Side-chain swaps in a minibinder against a DUF86 domain-containing protein

A target tryptophan, with binder phenylalanines gathered around it, marks one end of this site. The target is a DUF86 domain-containing protein from Hyphomicrobiales, and the site runs along its helices to its acidic C-terminal tail. All structures and binding effects here are computed, not measured.

Target sequence: MLDIRGEIAGIRDLTKDVAFETFAGSWAMTRAVQHALLIIAEAAKHVPPDLKALEPSVPWRQIYGLGNMLRHEYRRIDPVVVWSVVTDHLASLDAAAAAIHDRVPDE

Starting binder: GIPRLRRAIRYDQRVLRLLQHLLRMLIAGIKAFIREFPQFVRDRGNKVPREQHELAEKALKYLRRQAKFTKRLIRYTKRKIRQRKRELRALL

Computed backbone of the complex, before any changes:
Amino acid sequence: MLDIRGEIAGIRDLTKDVAFETFAGSWAMTRAVQHALLIIAEAAKHVPPDLKALEPSVPWRQIYGLGNMLRHEYRRIDPVVVWSVVTDHLASLDAAAAAIHDRVPDE
Amino acid sequence: GIPRLRRAIRYDQRVLRLLQHLLRMLIAGIKAFIREFPQFVRDRGNKVPREQHELAEKALKYLRRQAKFTKRLIRYTKRKIRQRKRELRALL
């Protein structure tokens, strides 16, 4: 979970005060955020099923689909789709990751 | 107890393998970025605005920072595994 939260924090820092037009027009920004989302999707894929069940409101299957799309269609992804993930979904995923982390014993 | 320690070691070993995989992905992404940004600039006749160069520098710095973070998590996880193996040995 720390790896997911670390990547989300990084995306927020990277996109802070960046307008959509600047993001979509920047090769570097779109590539960096797409890569960060790929890392998040891969990490989420490895979350144990019993921990995923604690946060059923998280669209786990859609996250896996995003990861697969990023892996295979990297250059074709619409910046609007990438931006919508950043603006609409990362906060709830971060909250779910925090809640899951708090429930895992640190042995 | 011994069963709890064995479970903790196995969990940490799975975490370590995931982190190593994620680090390989980050390094590949950094290499691709370094290879491809000059091509992007050349494709525009070397006339890419200064803002685009600044965003590229920021993005690459971010990717390198994330790789360093993942390396630290790998080191931490390896230390945890060693510590728990020592504890297990002391109980056997």

The binder is a 92-residue helical minibinder. Its helix 1 lies across target H46, E42 and I39, then brings F33, F37 and F40 up to the tryptophan, W27. Helix 2 covers target residues including E7, L14 and M29.

Variant 1. Model output for F40→I: greatly impaired binding to the target. Binder F40, on helix 1, rests against target W27. The isoleucine version cannot be placed reliably on the target, so there are no new contacts to read. A short, branched side chain is plausibly a poor substitute for a broad ring beside tryptophan. The starting design remains the running best.

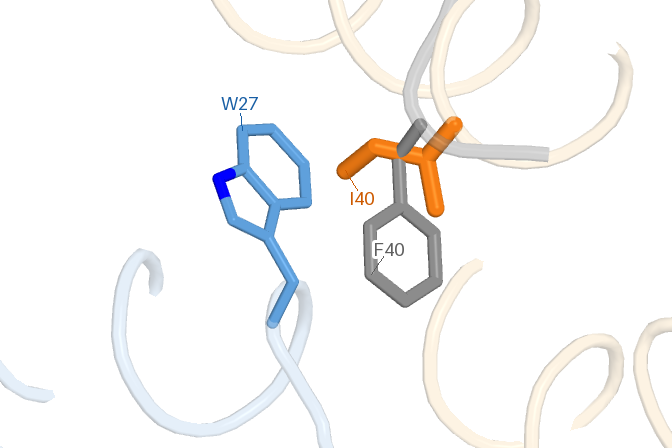
F40→I beside target W27, with the old side chain in gray, the new one in orange and the target's residues in blue. Here and below, any dashes link polar atoms that lie close in one sampled model; the text follows the consensus of the predictions, so the two can differ.

Variant 2. For predicted binding to the target, L26→K is strongly beneficial. The helix 1 leucine touches target I39, and lysine keeps that contact while adding a salt bridge to target E7. Lysine probably suits this spot because its hydrocarbon stem serves the nonpolar neighbor while its charged tip reaches the acid. Elsewhere, binder E36 gains a hydrogen bond to target Y74. K26 is carried forward.

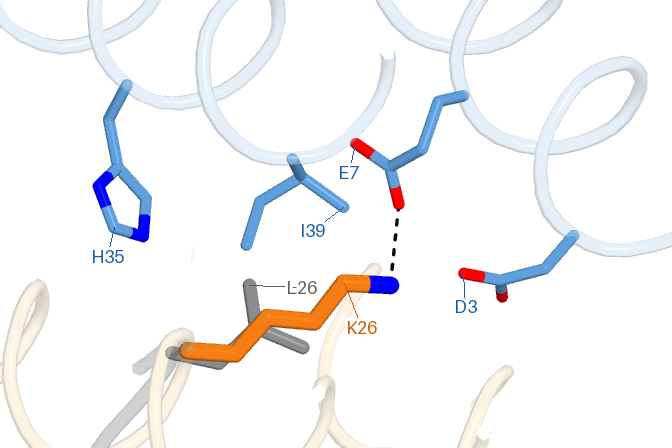
L26→K among target D3, E7, H35 and I39.

Variant 3. Compared with the running best, the binder carrying R7→Y + H21→Y shows a predicted loss of affinity. On helix 1, R7 forms a salt bridge with target E107, whereas Y7 only grazes target P105. At binder position 21, either ring lies against target E42 and hydrogen-bonds to it. The lost charge pair is the likelier cause, though neither swap is tested alone. Both are dropped.

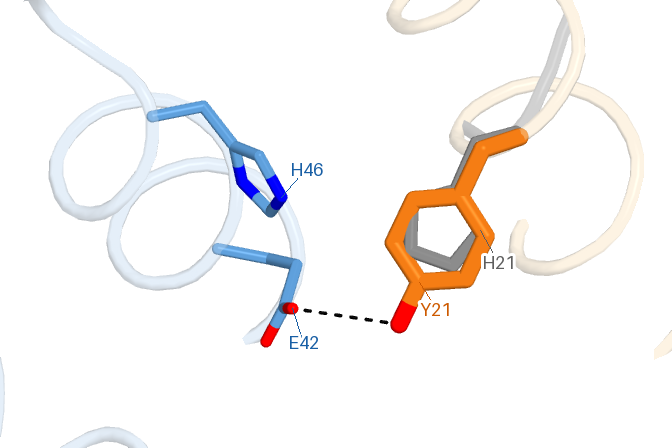
H21→Y next to target E42 and H46.

Variant 4. The model gives F33→L + F40→I severely impaired binding, and the running best stands. Both helix 1 positions still touch target W27, and L33 also keeps the contact with target A28, but their aromatic faces are gone. Since F40→I is very damaging alone, this result says little about leucine at 33.

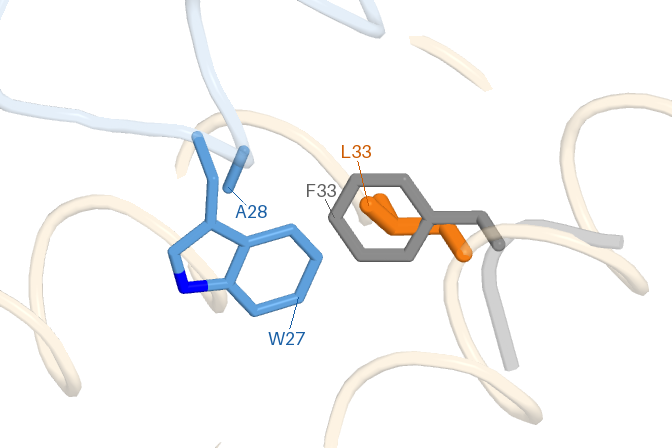
F33→L beside target W27 and A28.

Variant 5. For modelled binding, D12→I is beneficial. The helix 1 aspartate has no lasting partner on the target, while isoleucine leans on target D106, as binder K80 now does too. The hydrogen bond from binder E36 to target Y74 disappears. Removing a negative charge near the acidic tail may matter as much as the added packing. I12 joins K26 in the running best.

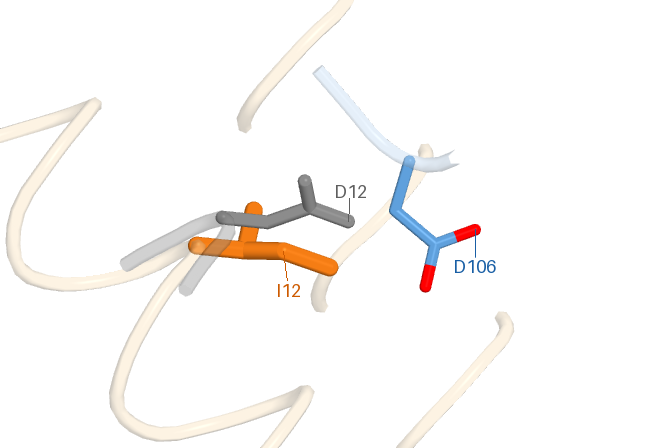
D12→I near target D106.

Variant 6. Against the running best, the binder with K80→H shows a large loss of computed affinity. K80, on helix 2, lies along target D106 and hydrogen-bonds to its backbone, but histidine holds no stable contact. Being shorter and mostly uncharged, it probably lacks both the reach and the attraction to engage the tail. K80 stays.

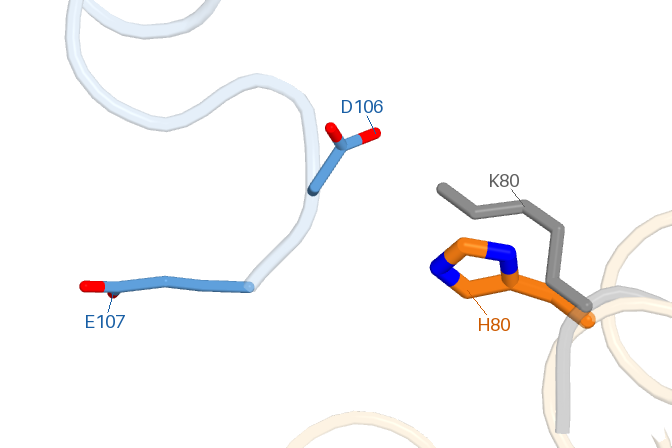
K80→H with target D106 and E107.

Variant 7. Model output for R14→Y: impaired binding. On helix 1, R14 only brushes target H46 and P48. Tyrosine gains a hydrogen bond to the H46 backbone, but binder K80 loses its packing against target D106. That loss, or the reduced positive charge facing an acidic region, may outweigh the new bond. The swap is not kept.

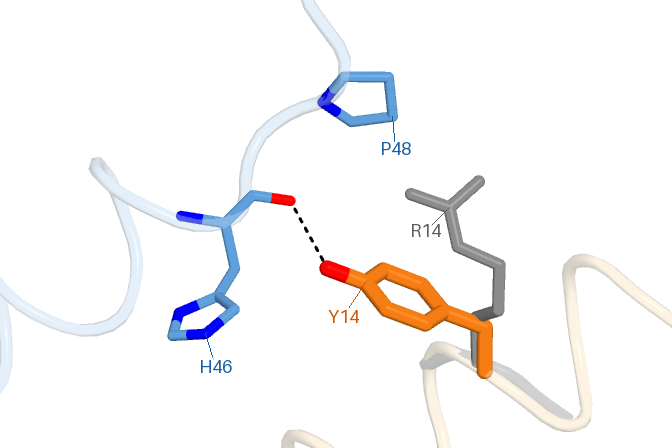
R14→Y beside target H46 and P48.

Variant 8. For predicted binding, Y11→F + F37→M is very harmful, and the pair is discarded. Both helix 1 positions keep their target partners, V104 for position 11 and W27 for position 37, so the contacts do not explain the drop. Losing a ring beside W27 would echo F40→I, but the missing tyrosine hydroxyl cannot be ruled out.

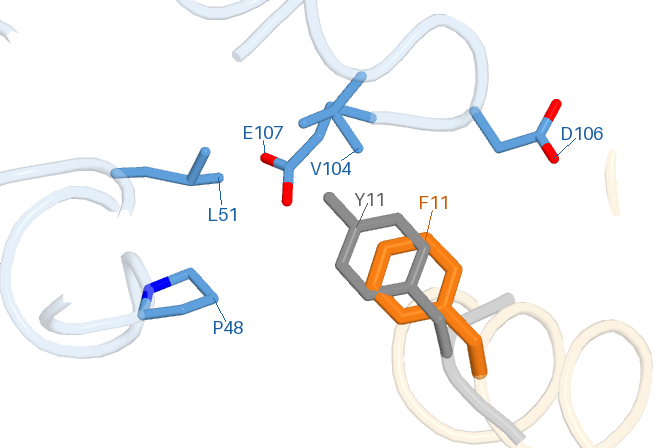
Y11→F among target P48, L51, V104, D106 and E107.

Variant 9. Relative to the running best, F33→W + Y62→N brings a large loss of modelled affinity. On helix 1, W33 keeps target W27 and A28 and also reaches R31. On helix 2, Y62 spans target G10, L14 and A32, whereas asparagine touches only L14. Glycine and alanine leave room on a helix surface that a ring can fill, so asparagine may leave a gap. The bulkier tryptophan could also be responsible, and neither swap is kept.

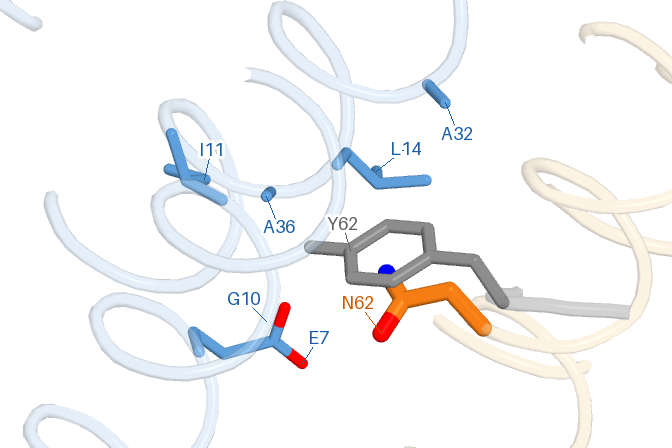
Y62→N facing target E7, G10, I11, L14, A32 and A36.

Variant 10. For computed binding, V15→N + L19→R is beneficial. On helix 1, V15 has no persistent contact, while asparagine hydrogen-bonds to target D106. R19 preserves the leucine's contact with target D3 and adds salt bridges to D3 and D106. Polar side chains seem to suit this acidic patch, though the credit belongs to the pair. Both enter the running best, alongside I12 and K26.

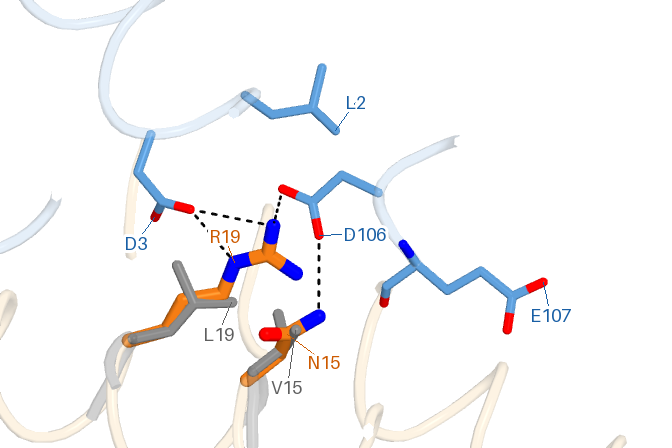
V15→N + L19→R near target L2, D3, D106 and E107.

Variant 11. Model output for R14→A + E36→A: essentially unaltered binding. In the running best, R14 now hydrogen-bonds to the backbone of target H46, and E36, farther along helix 1, forms salt bridges with target R31 and R75. The alanines lose all of these, though A36 still touches target W27. Such polar links may barely repay the cost of shedding water. With no gain, R14 and E36 stay.

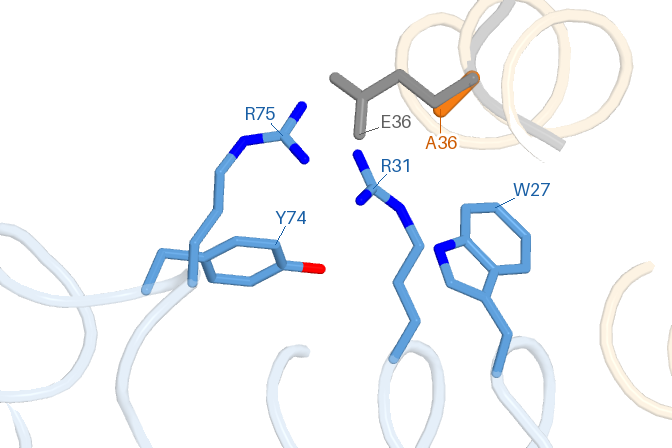
E36→A with target W27, R31, Y74 and R75.

Variant 12. Compared with the running best, the binder carrying I12→V shows no real change in predicted affinity. I12 at this stage touches target E107, while valine touches D106 instead, and binder R19 picks up a salt bridge to E107. The tie fits the idea that being rid of aspartate matters more here than the exact size of its replacement. I12 is retained.

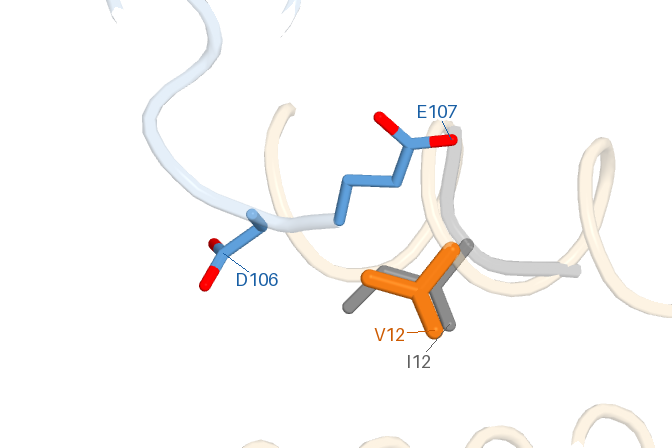
I12→V beside target D106 and E107.

Variant 13. For modelled binding, R19→V + F40→Y is of little consequence, so the running best holds. V19 gives up the salt bridges to target D3 and D106 and scarcely reaches D3, while binder R14 gains one to target E107, perhaps compensating. Y40 still lies against target W27. Unless the swaps offset each other, R19 is dispensable and tyrosine supplies the ring that isoleucine lacks.

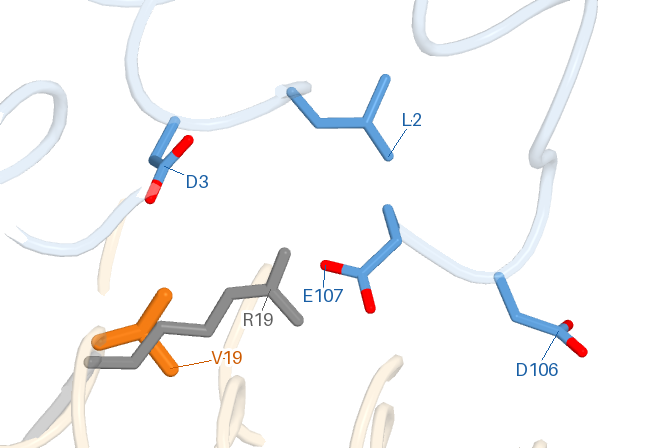
R19→V near target L2, D3, D106 and E107.

Variant 14. With F37→Y + F69→M, the binder shows about the same computed affinity as the running best. Y37 keeps an aromatic ring against target W27, and M69, on helix 2, covers target G6 as phenylalanine does. Binder L73 loses touch with target L2 and D3, while binder Y11 and I12 gain contact with the tail. Each replacement appears to do its predecessor's job, but neither is adopted.

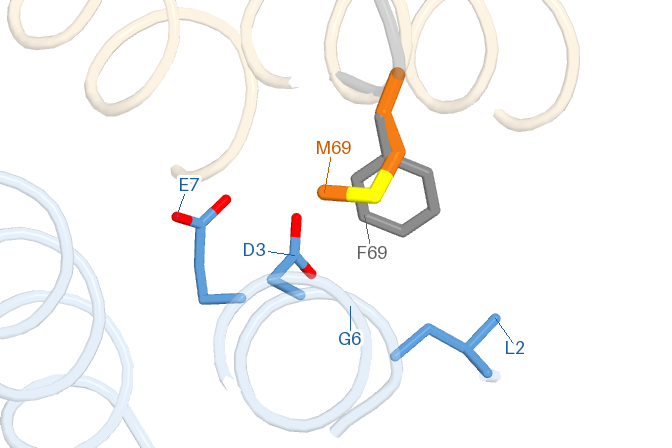
F69→M over target L2, D3, G6 and E7.

Variant 15. The model returns roughly unaltered binding for L22→I + F40→Y. In the middle of helix 1, L22 meets target D3 and E42, and its isomer meets D3 and I39, apparently an even trade. Y40 again sits against target W27, which supports the reading that either ring serves. The running best is unchanged.

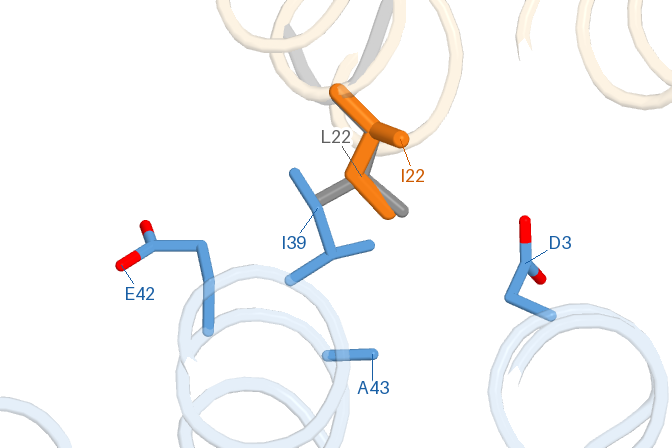
L22→I among target D3, I39, E42 and A43.

Variant 16. For predicted binding, L55→F makes little difference. The helix 2 leucine contacts target M29, and phenylalanine extends that reach to target T22 and S26. There seems to be room for a ring, but the extra contacts may be too superficial to help. L55 stays.

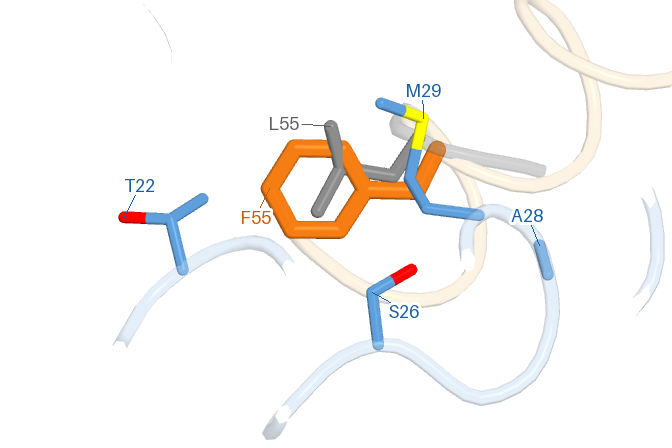
L55→F beside target T22, S26, A28 and M29.

The best design overall is variant 10, which carries D12→I + V15→N + L19→R + L26→K and is predicted to bind far better than the start, in a confidently modelled complex.

Final binder: GIPRLRRAIRYIQRNLRLRQHLLRMKIAGIKAFIREFPQFVRDRGNKVPREQHELAEKALKYLRRQAKFTKRLIRYTKRKIRQRKRELRALL

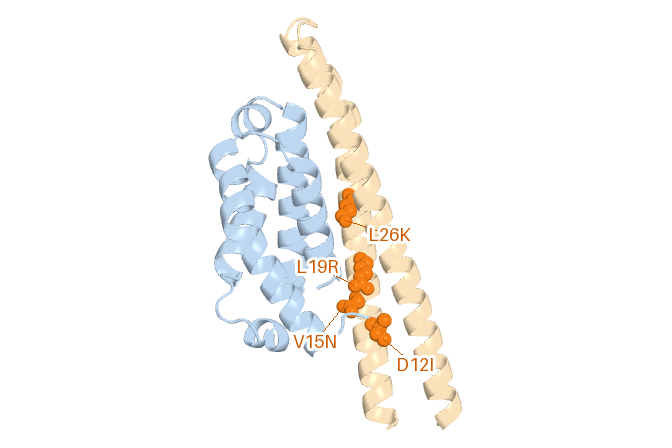
The whole final complex, with the target in pale blue, the binder in pale orange and the side chains that differ from the start as orange spheres.

So what does this target want? Around its W27, the predictions favor aromatic side chains. The evidence is clearest at binder position 40, where phenylalanine or tyrosine serves and isoleucine is very costly. Keeping rings at binder 33 and 37, and at 62 over target G10 and A32, is prudent, though that rests on paired swaps. Where target I39 adjoins E7, lysine at binder 26 is strongly favored over leucine.

Near target D3 and the D106–E107 tail, the predictions favor lysine at binder 80, isoleucine or valine at 12, and N15 together with R19, although that arginine looks replaceable. They argue against aspartate at 12, histidine at 80, and tyrosine in place of R14 or, less certainly, R7. Binder positions 22, 55 and 69 appear to accept the other hydrophobic side chains tried, and the salt bridges of binder E36 look optional.